Designing a nanobody against an HTH HARE-type domain-containing protein from Rhodothermales

Target sequence: MTRYTSLTDRAVRAAAVLDAERTGTTTTLDVKRELRDRGYWATQGDVSRRLARIASGEGWPWWGMGRFRLYGVPARGQRGPAVASRAALVN

Starting nanobody, numbered sequentially along the chain like the target: EVQLVESGGGLVQAGESLRLSCAASGSISSYYLLGWYRQPPGKQREGVAAITNSGATHYAESVKGRFAISKANAKNTVYLQMNSLRPEDTAVYYCKLSVIGRDYWGQGTQVTVSS

Predicted starting complex, target first:
């Protein structure tokens, strides 16, 4: 019998960061695939809710693309500008 | 401050092509998401195509294979090539640029596809 790991926000965030290493972005669908490949019980609804919460709390930009969201994932240790500040255009 | 100005919209017949342009008044070399949204009549805005700072592209399923996004860094301009247009593509198309914590929007350009 295959053992599956329960999903956590920490696992979702880690999968998103890993998937975004090359391009700086990830999608709901790619995060779900990464989590399933690692043995998590990952439904699209649960992944979507958790990503939305993480993105809201950390200021990840996102676009709704119909069946998925596209997220910009800041590099490790980077944060966006303060609320109402003009955004920095150089990374 | 970045300002985005779209152009290239118009009225075309189904099956024809259009190319939209979006010129930025500031540097667009450091962003997370740049590209296009659209708002069909009576509907909410939806993402159409995005290009990342690394050059990766993403498309809504409804336009994949028909639309192509590209950018010209030297001109601070992003383009949307729209081929095989359908009446369902009728919308106001908006250029959008997203960084951490802030979005910038263009004024929109109307695209109308008649059957």
């Amino acid at each position: 019998m295959t053992r599956y790991t329960s999903l956590t926000d920490r696992a979702v965030r880690a999968a998103a960061v890993l998937d975004a290493e090359r391009t700086g972005t990830t999608t709901t669908l790619d995060v779900k695939r990464e989590l399933r490949d690692r043995g998590y019980w990952a439904t699209q609804g649960d992944v979507s809710r958790r990503l939305a919460r993480i993105a809201s709390g950390e200021g990840w930009p996102w676009w709704g693309m119909g069946r998925f969201r596209l997220y910009g994932v800041p590099a490790r240790g980077q944060r966006g500008p303060a609320v109402a500040s003009r955004a920095a255009l150089v990374n | 401050e970045v300002q985005l100005v779209e152009s290239g919209g118009g009225l075309v017949q189904a099956g024809e092509s259009l190319r939209l342009s979006c010129a930025a008044s500031g540097s667009i070399s450091s962003y997370y998401l740049l590209g296009w949204y659209r708002q069909p009549p009576g509907k909410q805005r939806e993402g159409v195509a995005a290009i990342t700072n690394s050059g990766a592209t993403h498309y809504a399923e409804s336009v994949k294979g028909r639309f192509a996004i590209s950018k010209a860094n030297a001109k601070n301009t992003v383009y949307l090539q729209m081929n095989s247009l359908r009446p369902e593509d009728t919308a106001v198309y908006y250029c959008k640029l997203s960084v951490i914590g802030r979005d910038y929007w263009g004024q929109g350009t109307q695209v109308t596809v008649s059957s």

All structures and binding outcomes here are computational estimates, and none has been measured.

Problem, trial 1. Judge the binder variant Ser30→Thr + Thr52→Ser + Arg102→His: does predicted binding drop?

Solution. No, it climbs, and this variant becomes the parent sequence. The pose shifts, and Thr30 in CDR1 hydrogen-bonds to target Gln78, where serine had no steady contact. In CDR2, Ser52 only grazes target Thr23 and Thr25, loosening the contact with Thr25, while CDR3 position 102 loses a faint contact with target Arg86. The new bond may explain the gain, but no substitution is tested alone.

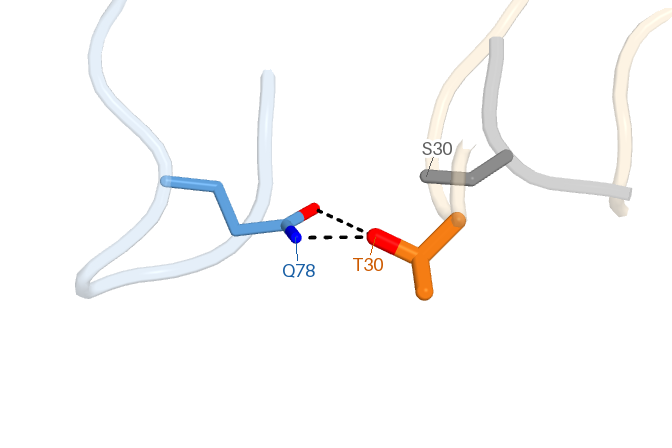
Ser30→Thr beside target Gln78, with the old binder overlaid on the new pose (old side chain gray, new orange, target blue). Dashes in these pictures mark polar contacts in a single prediction; the discussion ignores those that don't recur across predictions.

Problem, trial 2. Does Tyr31→Thr + Ser98→Ala + Ile100→Tyr compromise predicted binding relative to the parent sequence?

Solution. No, it roughly matches it, and the parent sequence stays. In CDR1, Thr31 still meets target Pro61 and Gly72 but lacks tyrosine's hydrogen bonds to the target's Gly24 and Val73 backbone. In CDR3, Ala98 touches target Trp63 without serine's hydrogen bond, and Tyr100 trades target Gly59 and Gln78 for Trp60 and Pro61. New hydrogen bonds to target Trp62 and Trp63 in the shifted pose may compensate.

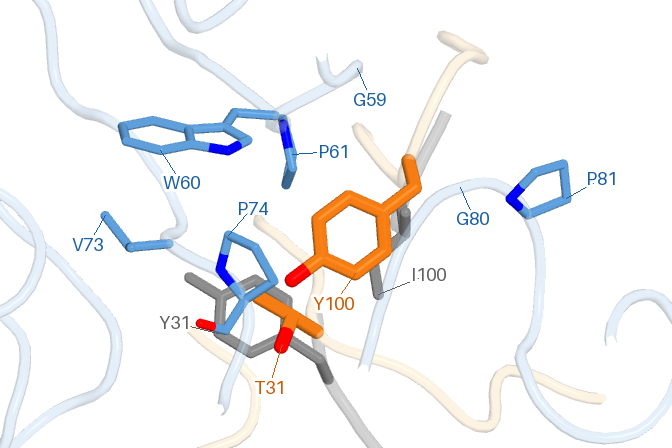
Ile100→Tyr and Tyr31→Thr near target Trp60, Pro61 and Pro74.

Problem, trial 3. What does Gly35→Arg + Tyr59→Phe + Val99→Gly do to predicted affinity?

Solution. It lowers it sharply, and the binder adopts a different pose. Arg35 only brushes target Trp63 and Ala87. Position 59 loses light contacts with target Met65 and Phe68, and position 99 with target Pro61. Those losses seem small, so a long, charged arginine replacing glycine beside target Trp63 may be the larger disturbance.

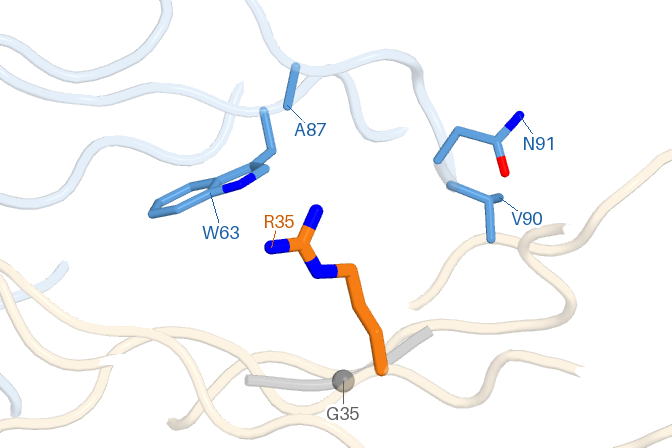
Gly35→Arg near target Trp63 and Ala87.

Problem, trial 4. Estimate whether Tyr31→Pro + Leu33→Asn + Leu34→Ile improves, impairs or maintains binding.

Solution. It is predicted to impair it severely, leaving no reliable pose. The parent's Leu33, in CDR1, lies against target Pro61, Trp63 and Leu70, a hydrophobic patch that polar asparagine probably suits poorly. Proline may also distort the loop, whereas position 34 had only marginal contact to lose.

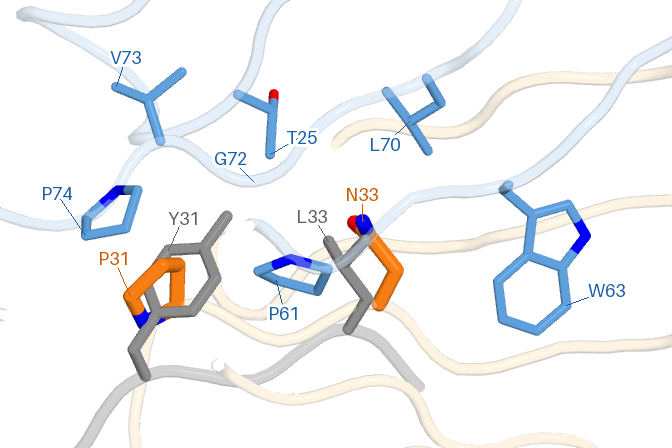
Leu33→Asn and Tyr31→Pro near target Pro61, Trp63 and Leu70.

Problem, trial 5. True or false: Leu33→Ser + Leu34→Tyr + Ser98→Asp strengthens predicted binding.

Solution. False; it gets far weaker, and the binder cannot be placed with confidence. Serine offers little of Leu33's hydrophobic surface, and Asp98 would bring a charge against target Pro61 and Trp63. Either could be costly, as could the bulkier Tyr34.

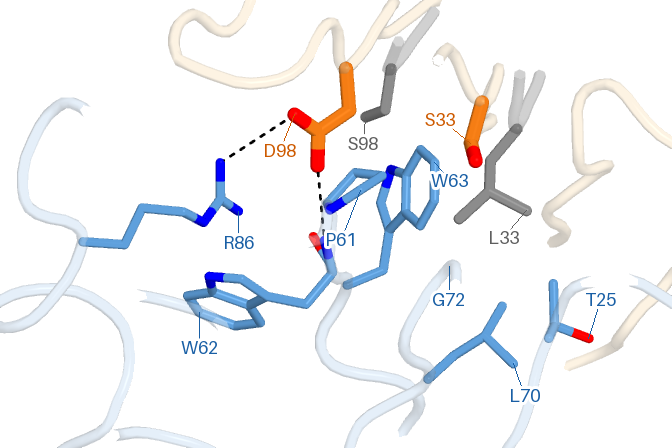
Leu33→Ser and Ser98→Asp near target Pro61, Trp63 and Leu70.

Problem, trial 6. Would the binder be expected to bind better or worse after Tyr31→Val + Ser54→Leu + Ser98→Gly?

Solution. Neither; it should be similar, so the parent sequence is kept. Val31 meets target Pro74 and Gln78, Leu54 in CDR2 touches target Thr23 without serine's hydrogen bond, and Gly98 only skims target Pro61 and Trp63. As the pose shifts, the backbones of binder Trp36 and Ala49 hydrogen-bond to target Trp63, perhaps offsetting the bonds lost at the substituted positions.

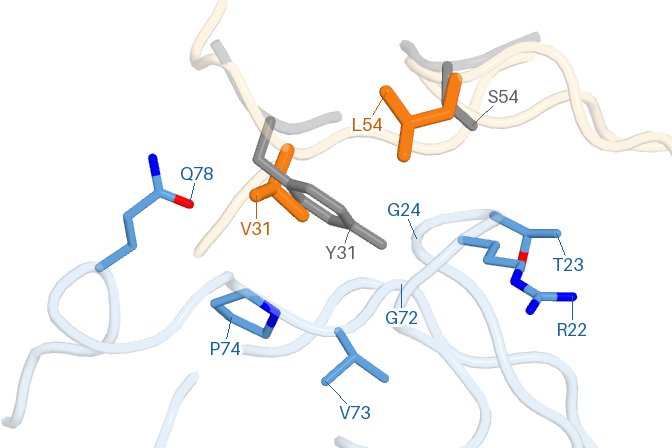
Tyr31→Val and Ser54→Leu near target Thr23, Pro74 and Gln78.

Problem, trial 7. Judge the Tyr31→Phe + Leu33→Ile + Ile100→Gly variant: does predicted binding drop?

Solution. Yes, steeply. Ile33 keeps leucine's partners, but Phe31 retains only target Gly24 and Gly72, and Gly100 gives up isoleucine's contacts with target Pro74 and Gln78. Neither position now covers target Pro74, a plausible cause. The shifted pose also breaks the hydrogen bonds from binder His58 to target Thr25 and from binder Ser98 to target Trp63.

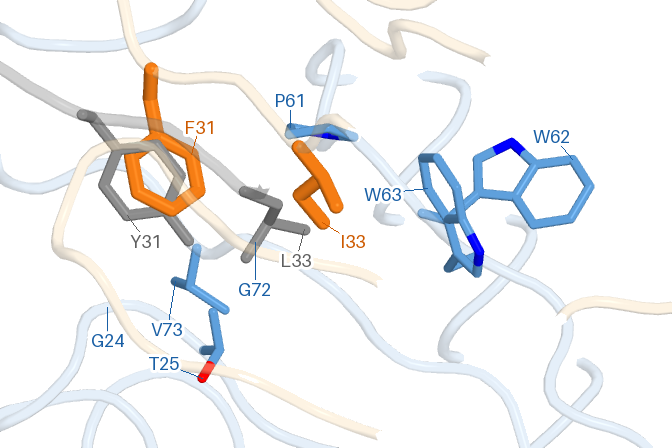
Leu33→Ile and Tyr31→Phe near target Gly24, Trp63 and Gly72.

Problem, trial 8. Does Leu34→Ile + Ala50→Gly + Ser98→His compromise predicted binding?

Solution. Yes, heavily, and no dependable pose emerges. Glycine removes the methyl group that Ala50 in CDR2 rests against target Trp63. Histidine may crowd the same tryptophan from position 98, where the smaller alanine and glycine were tolerated.

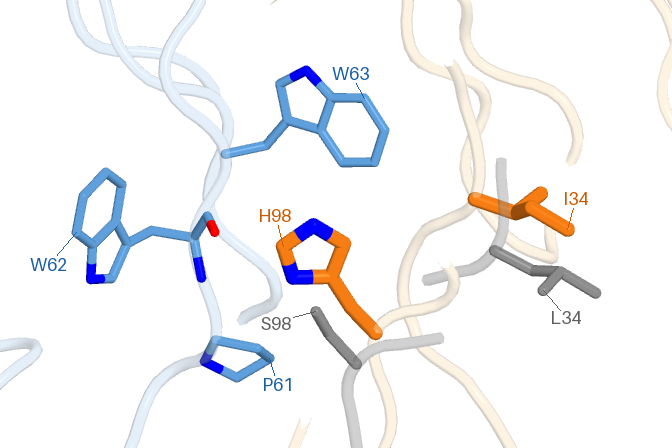
Ser98→His and Leu34→Ile near target Pro61, Trp62 and Trp63.

Problem, trial 9. What does Gly35→Ser + Ser98→Arg + Gly101→Ala do to predicted affinity?

Solution. It lowers it greatly, with no trustworthy pose. All three substitutions add bulk: positions 35 and 98 adjoin target Trp63, and Gly101 in CDR3 forms a backbone hydrogen bond with target Gly59. That bond may depend on a conformation that glycine adopts most easily.

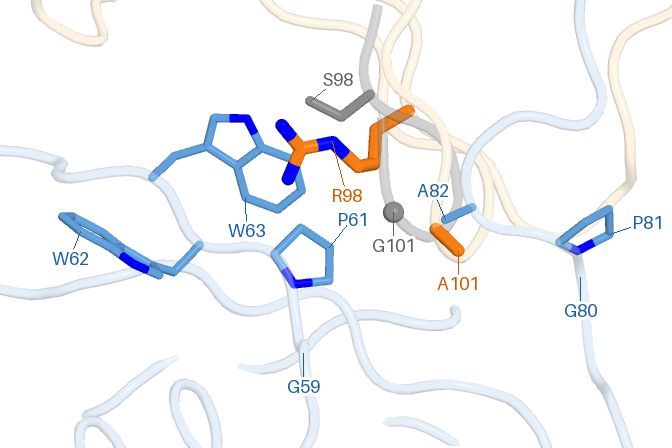
Ser98→Arg and Gly101→Ala near target Gly59, Pro61 and Trp63.

Problem, trial 10. Estimate whether Leu33→Tyr + Leu34→Phe + His58→Leu improves, impairs or maintains binding.

Solution. It is expected to impair it badly, and the pose becomes uncertain. His58 in CDR2 contacts target Leu70 and hydrogen-bonds to target Thr25, a bond leucine's side chain cannot make. Aromatic rings at 33 and 34 may also be too large beside target Trp63.

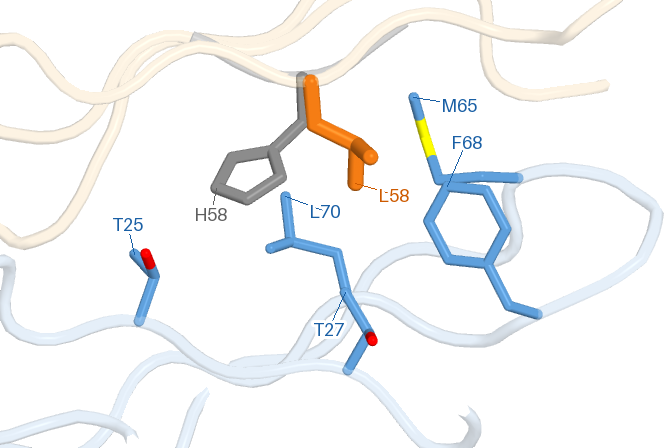
His58→Leu near target Thr25 and Leu70, with the variant overlaid on the earlier pose.

Problem, trial 11. True or false: Ser54→Asn + Lys96→Glu + Val99→Arg strengthens predicted binding.

Solution. False; it weakens greatly, and no convincing complex is modelled. Lys96 in CDR3 lies against target Trp63, and a shorter, negative glutamate probably suits that aromatic ring less well. Arg99 adds charge near target Pro61. Asn54 may disturb the hydrogen bond to target Thr23, though trial 6 tolerated its loss.

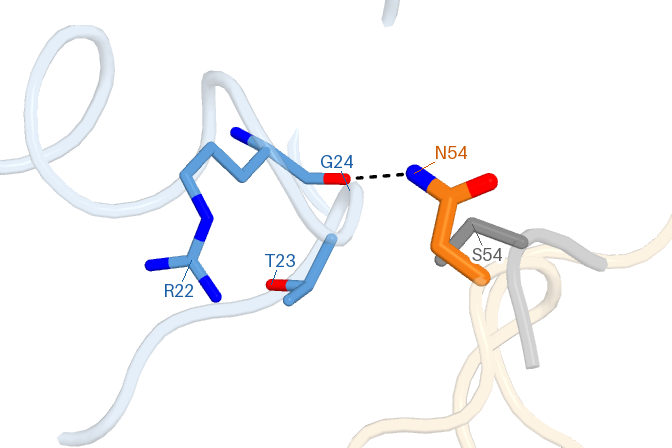
Ser54→Asn near target Arg22, Thr23 and Gly24.

Problem, trial 12. Would the binder be expected to bind better or worse after Leu33→Ile + Ser52→Val + Tyr104→His?

Solution. Worse, apparently. Ile33 keeps target Trp63 and Leu70 but loses Pro61. Val52 sits more firmly against target Thr25, yet the pose shifts, separating binder Ser54 and Ala56 from target Thr23 and breaking His58's bond to target Thr25. These losses may outweigh the gain. Position 104 has no steady contact either way.

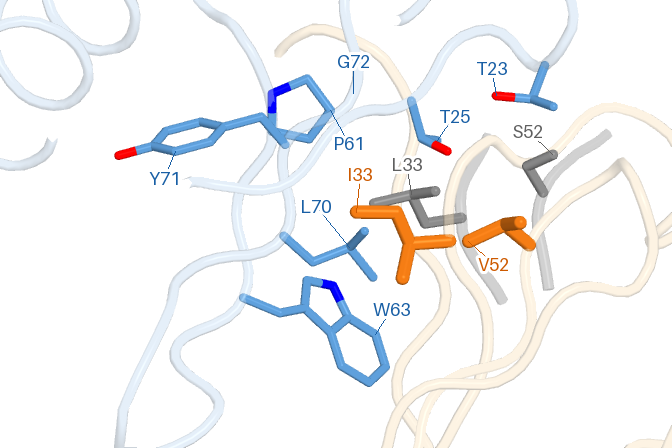
Leu33→Ile and Ser52→Val near target Thr25, Trp63 and Leu70.

Problem, trial 13. Judge the Leu33→His + Leu34→Lys + Ser98→Thr variant: does predicted binding drop?

Solution. Yes, drastically, and the pose cannot be trusted. Histidine brings polarity to Leu33's hydrophobic patch, and Lys34 puts a charge where nanobodies usually bury a side chain. Even threonine's extra methyl at 98 may crowd target Pro61 and Trp63, though these effects cannot be separated.

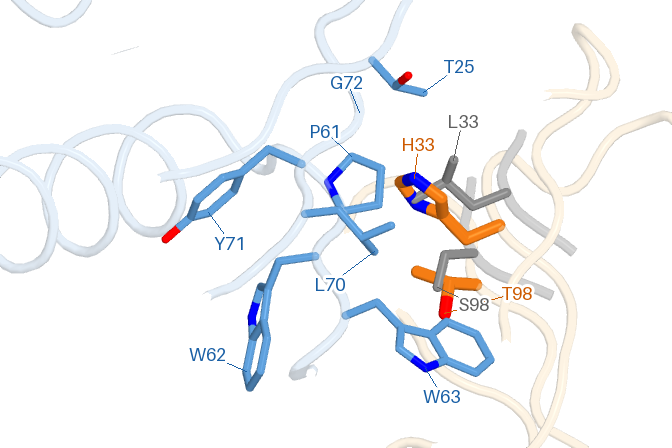
Leu33→His and Ser98→Thr near target Pro61, Trp63 and Leu70.

Problem, trial 14. Does Tyr31→Leu + Leu34→Ile + Tyr104→Leu compromise predicted binding?

Solution. No, it is an improvement and becomes the parent sequence. Leu31 gives up tyrosine's hydrogen bonds but still covers target Pro61, Gly72, Val73 and Pro74, a largely nonpolar surface. Ile34 only grazes target Trp63, and Leu104 has no steady contact.

The pose shifts, weakening CDR2's hold on target Thr23 and Thr25. In exchange, the backbones of binder Trp36 and Ala49 hydrogen-bond to target Trp63, and binder Lys96 to the target's Trp62 backbone. These bonds also appeared in trial 2 without a gain, so pairing them with leucine's broader coverage may be what helps.

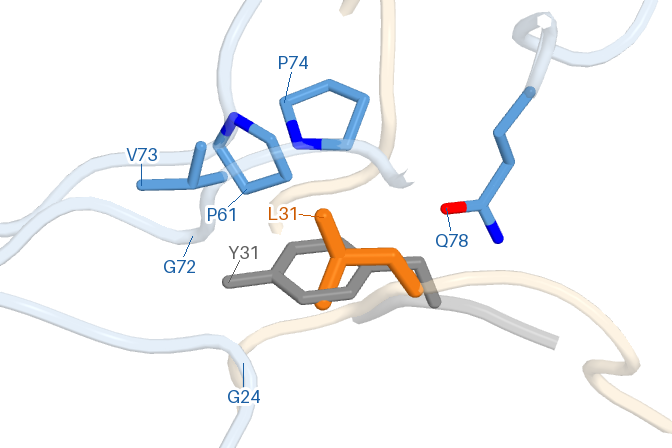
Tyr31→Leu near target Pro61, Gly72, Val73 and Pro74, with the old binder overlaid on the new pose.

Problem, trial 15. What does Ala50→Arg + Ser52→Phe + Tyr59→Trp do to predicted affinity?

Solution. It lowers it sharply, leaving no credible pose. All three substitutions enlarge CDR2 side chains. Arginine probably cannot fit where Ala50 meets target Trp63, and phenylalanine may crowd target Thr23 and Thr25.

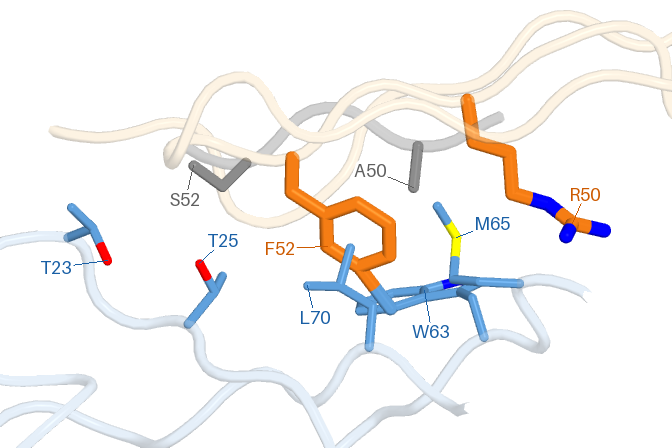
Ser52→Phe and Ala50→Arg near target Thr23, Thr25 and Trp63.

Problem, trial 16. Estimate whether Ile28→Thr + Ala50→Asp + Gly101→Met improves, impairs or maintains binding.

Solution. It is predicted to impair it severely, with no settled pose. Threonine offers target Leu89 less hydrophobic surface than Ile28 in CDR1 does. Asp50 would set a charge against target Trp63, and Met101 may strain the backbone bond to target Gly59.

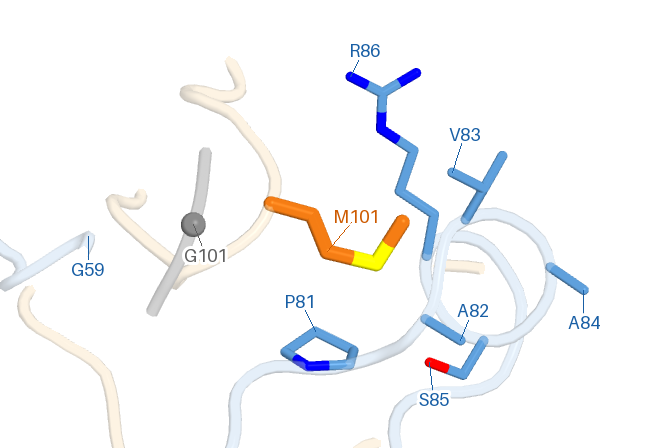
Gly101→Met near target Gly59 and Pro81, with the variant overlaid on the earlier pose.

Problem, trial 17. True or false: Ile28→Arg + Gly35→Val + Gly101→Ser strengthens predicted binding.

Solution. False; it gets far weaker, and the binder's placement is unreliable. Arginine replaces a hydrophobic partner of target Leu89 with a charged one. Positions 35 and 101 again lose their glycines, suggesting little room near target Trp63 and Gly59.

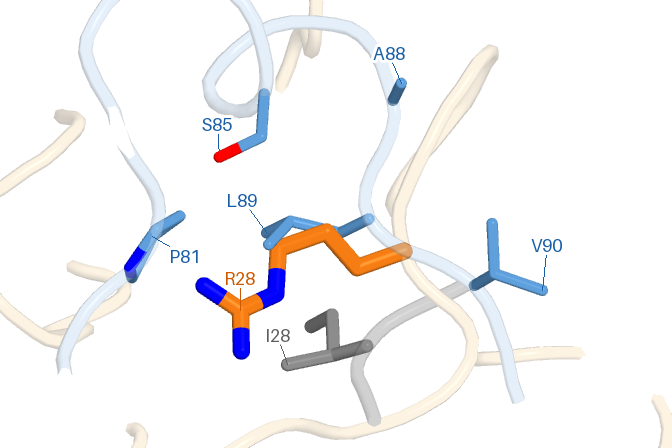
Ile28→Arg near target Leu89 and Val90, with the variant overlaid on the earlier pose.

The best design comes from trial 14 and carries Ser30→Thr + Tyr31→Leu + Leu34→Ile + Thr52→Ser + Arg102→His + Tyr104→Leu. It is predicted to bind far better than the start, with a confidently modelled interface.

Final sequence: EVQLVESGGGLVQAGESLRLSCAASGSISTLYLIGWYRQPPGKQREGVAAISNSGATHYAESVKGRFAISKANAKNTVYLQMNSLRPEDTAVYYCKLSVIGHDLWGQGTQVTVSS

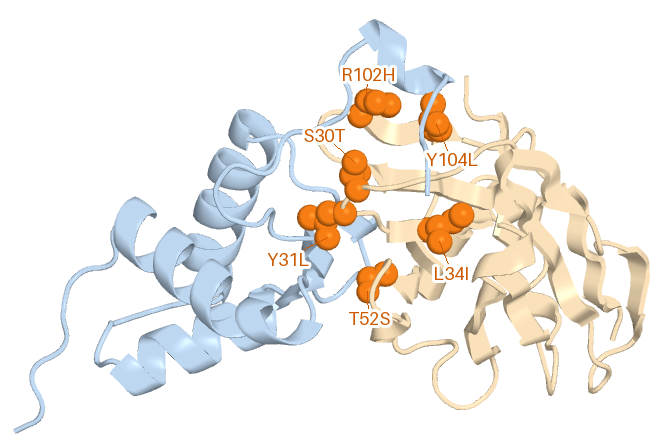
The final complex, with the target pale blue, the binder pale orange and side chains that differ from the start as orange spheres.

The predictions favor a binder that closely surrounds target Trp63, using Leu33, Tyr37, Ala50 and Lys96, with backbone hydrogen bonds from Trp36 and Ala49. They favor hydrophobic side chains on the neighboring surfaces: Leu31 and Ile100 over target Pro61 and Pro74, and Ile28 against target Leu89. Binder position 98 appears to need serine or something smaller, and positions 35 and 101 glycine.

They disfavor replacing binder Leu33 or Ala50, and adding bulk or new charge around target Trp63. Hydrogen bonds to target Thr23 and Thr25 seem more expendable. Because every trial combines substitutions, each of these preferences remains an inference.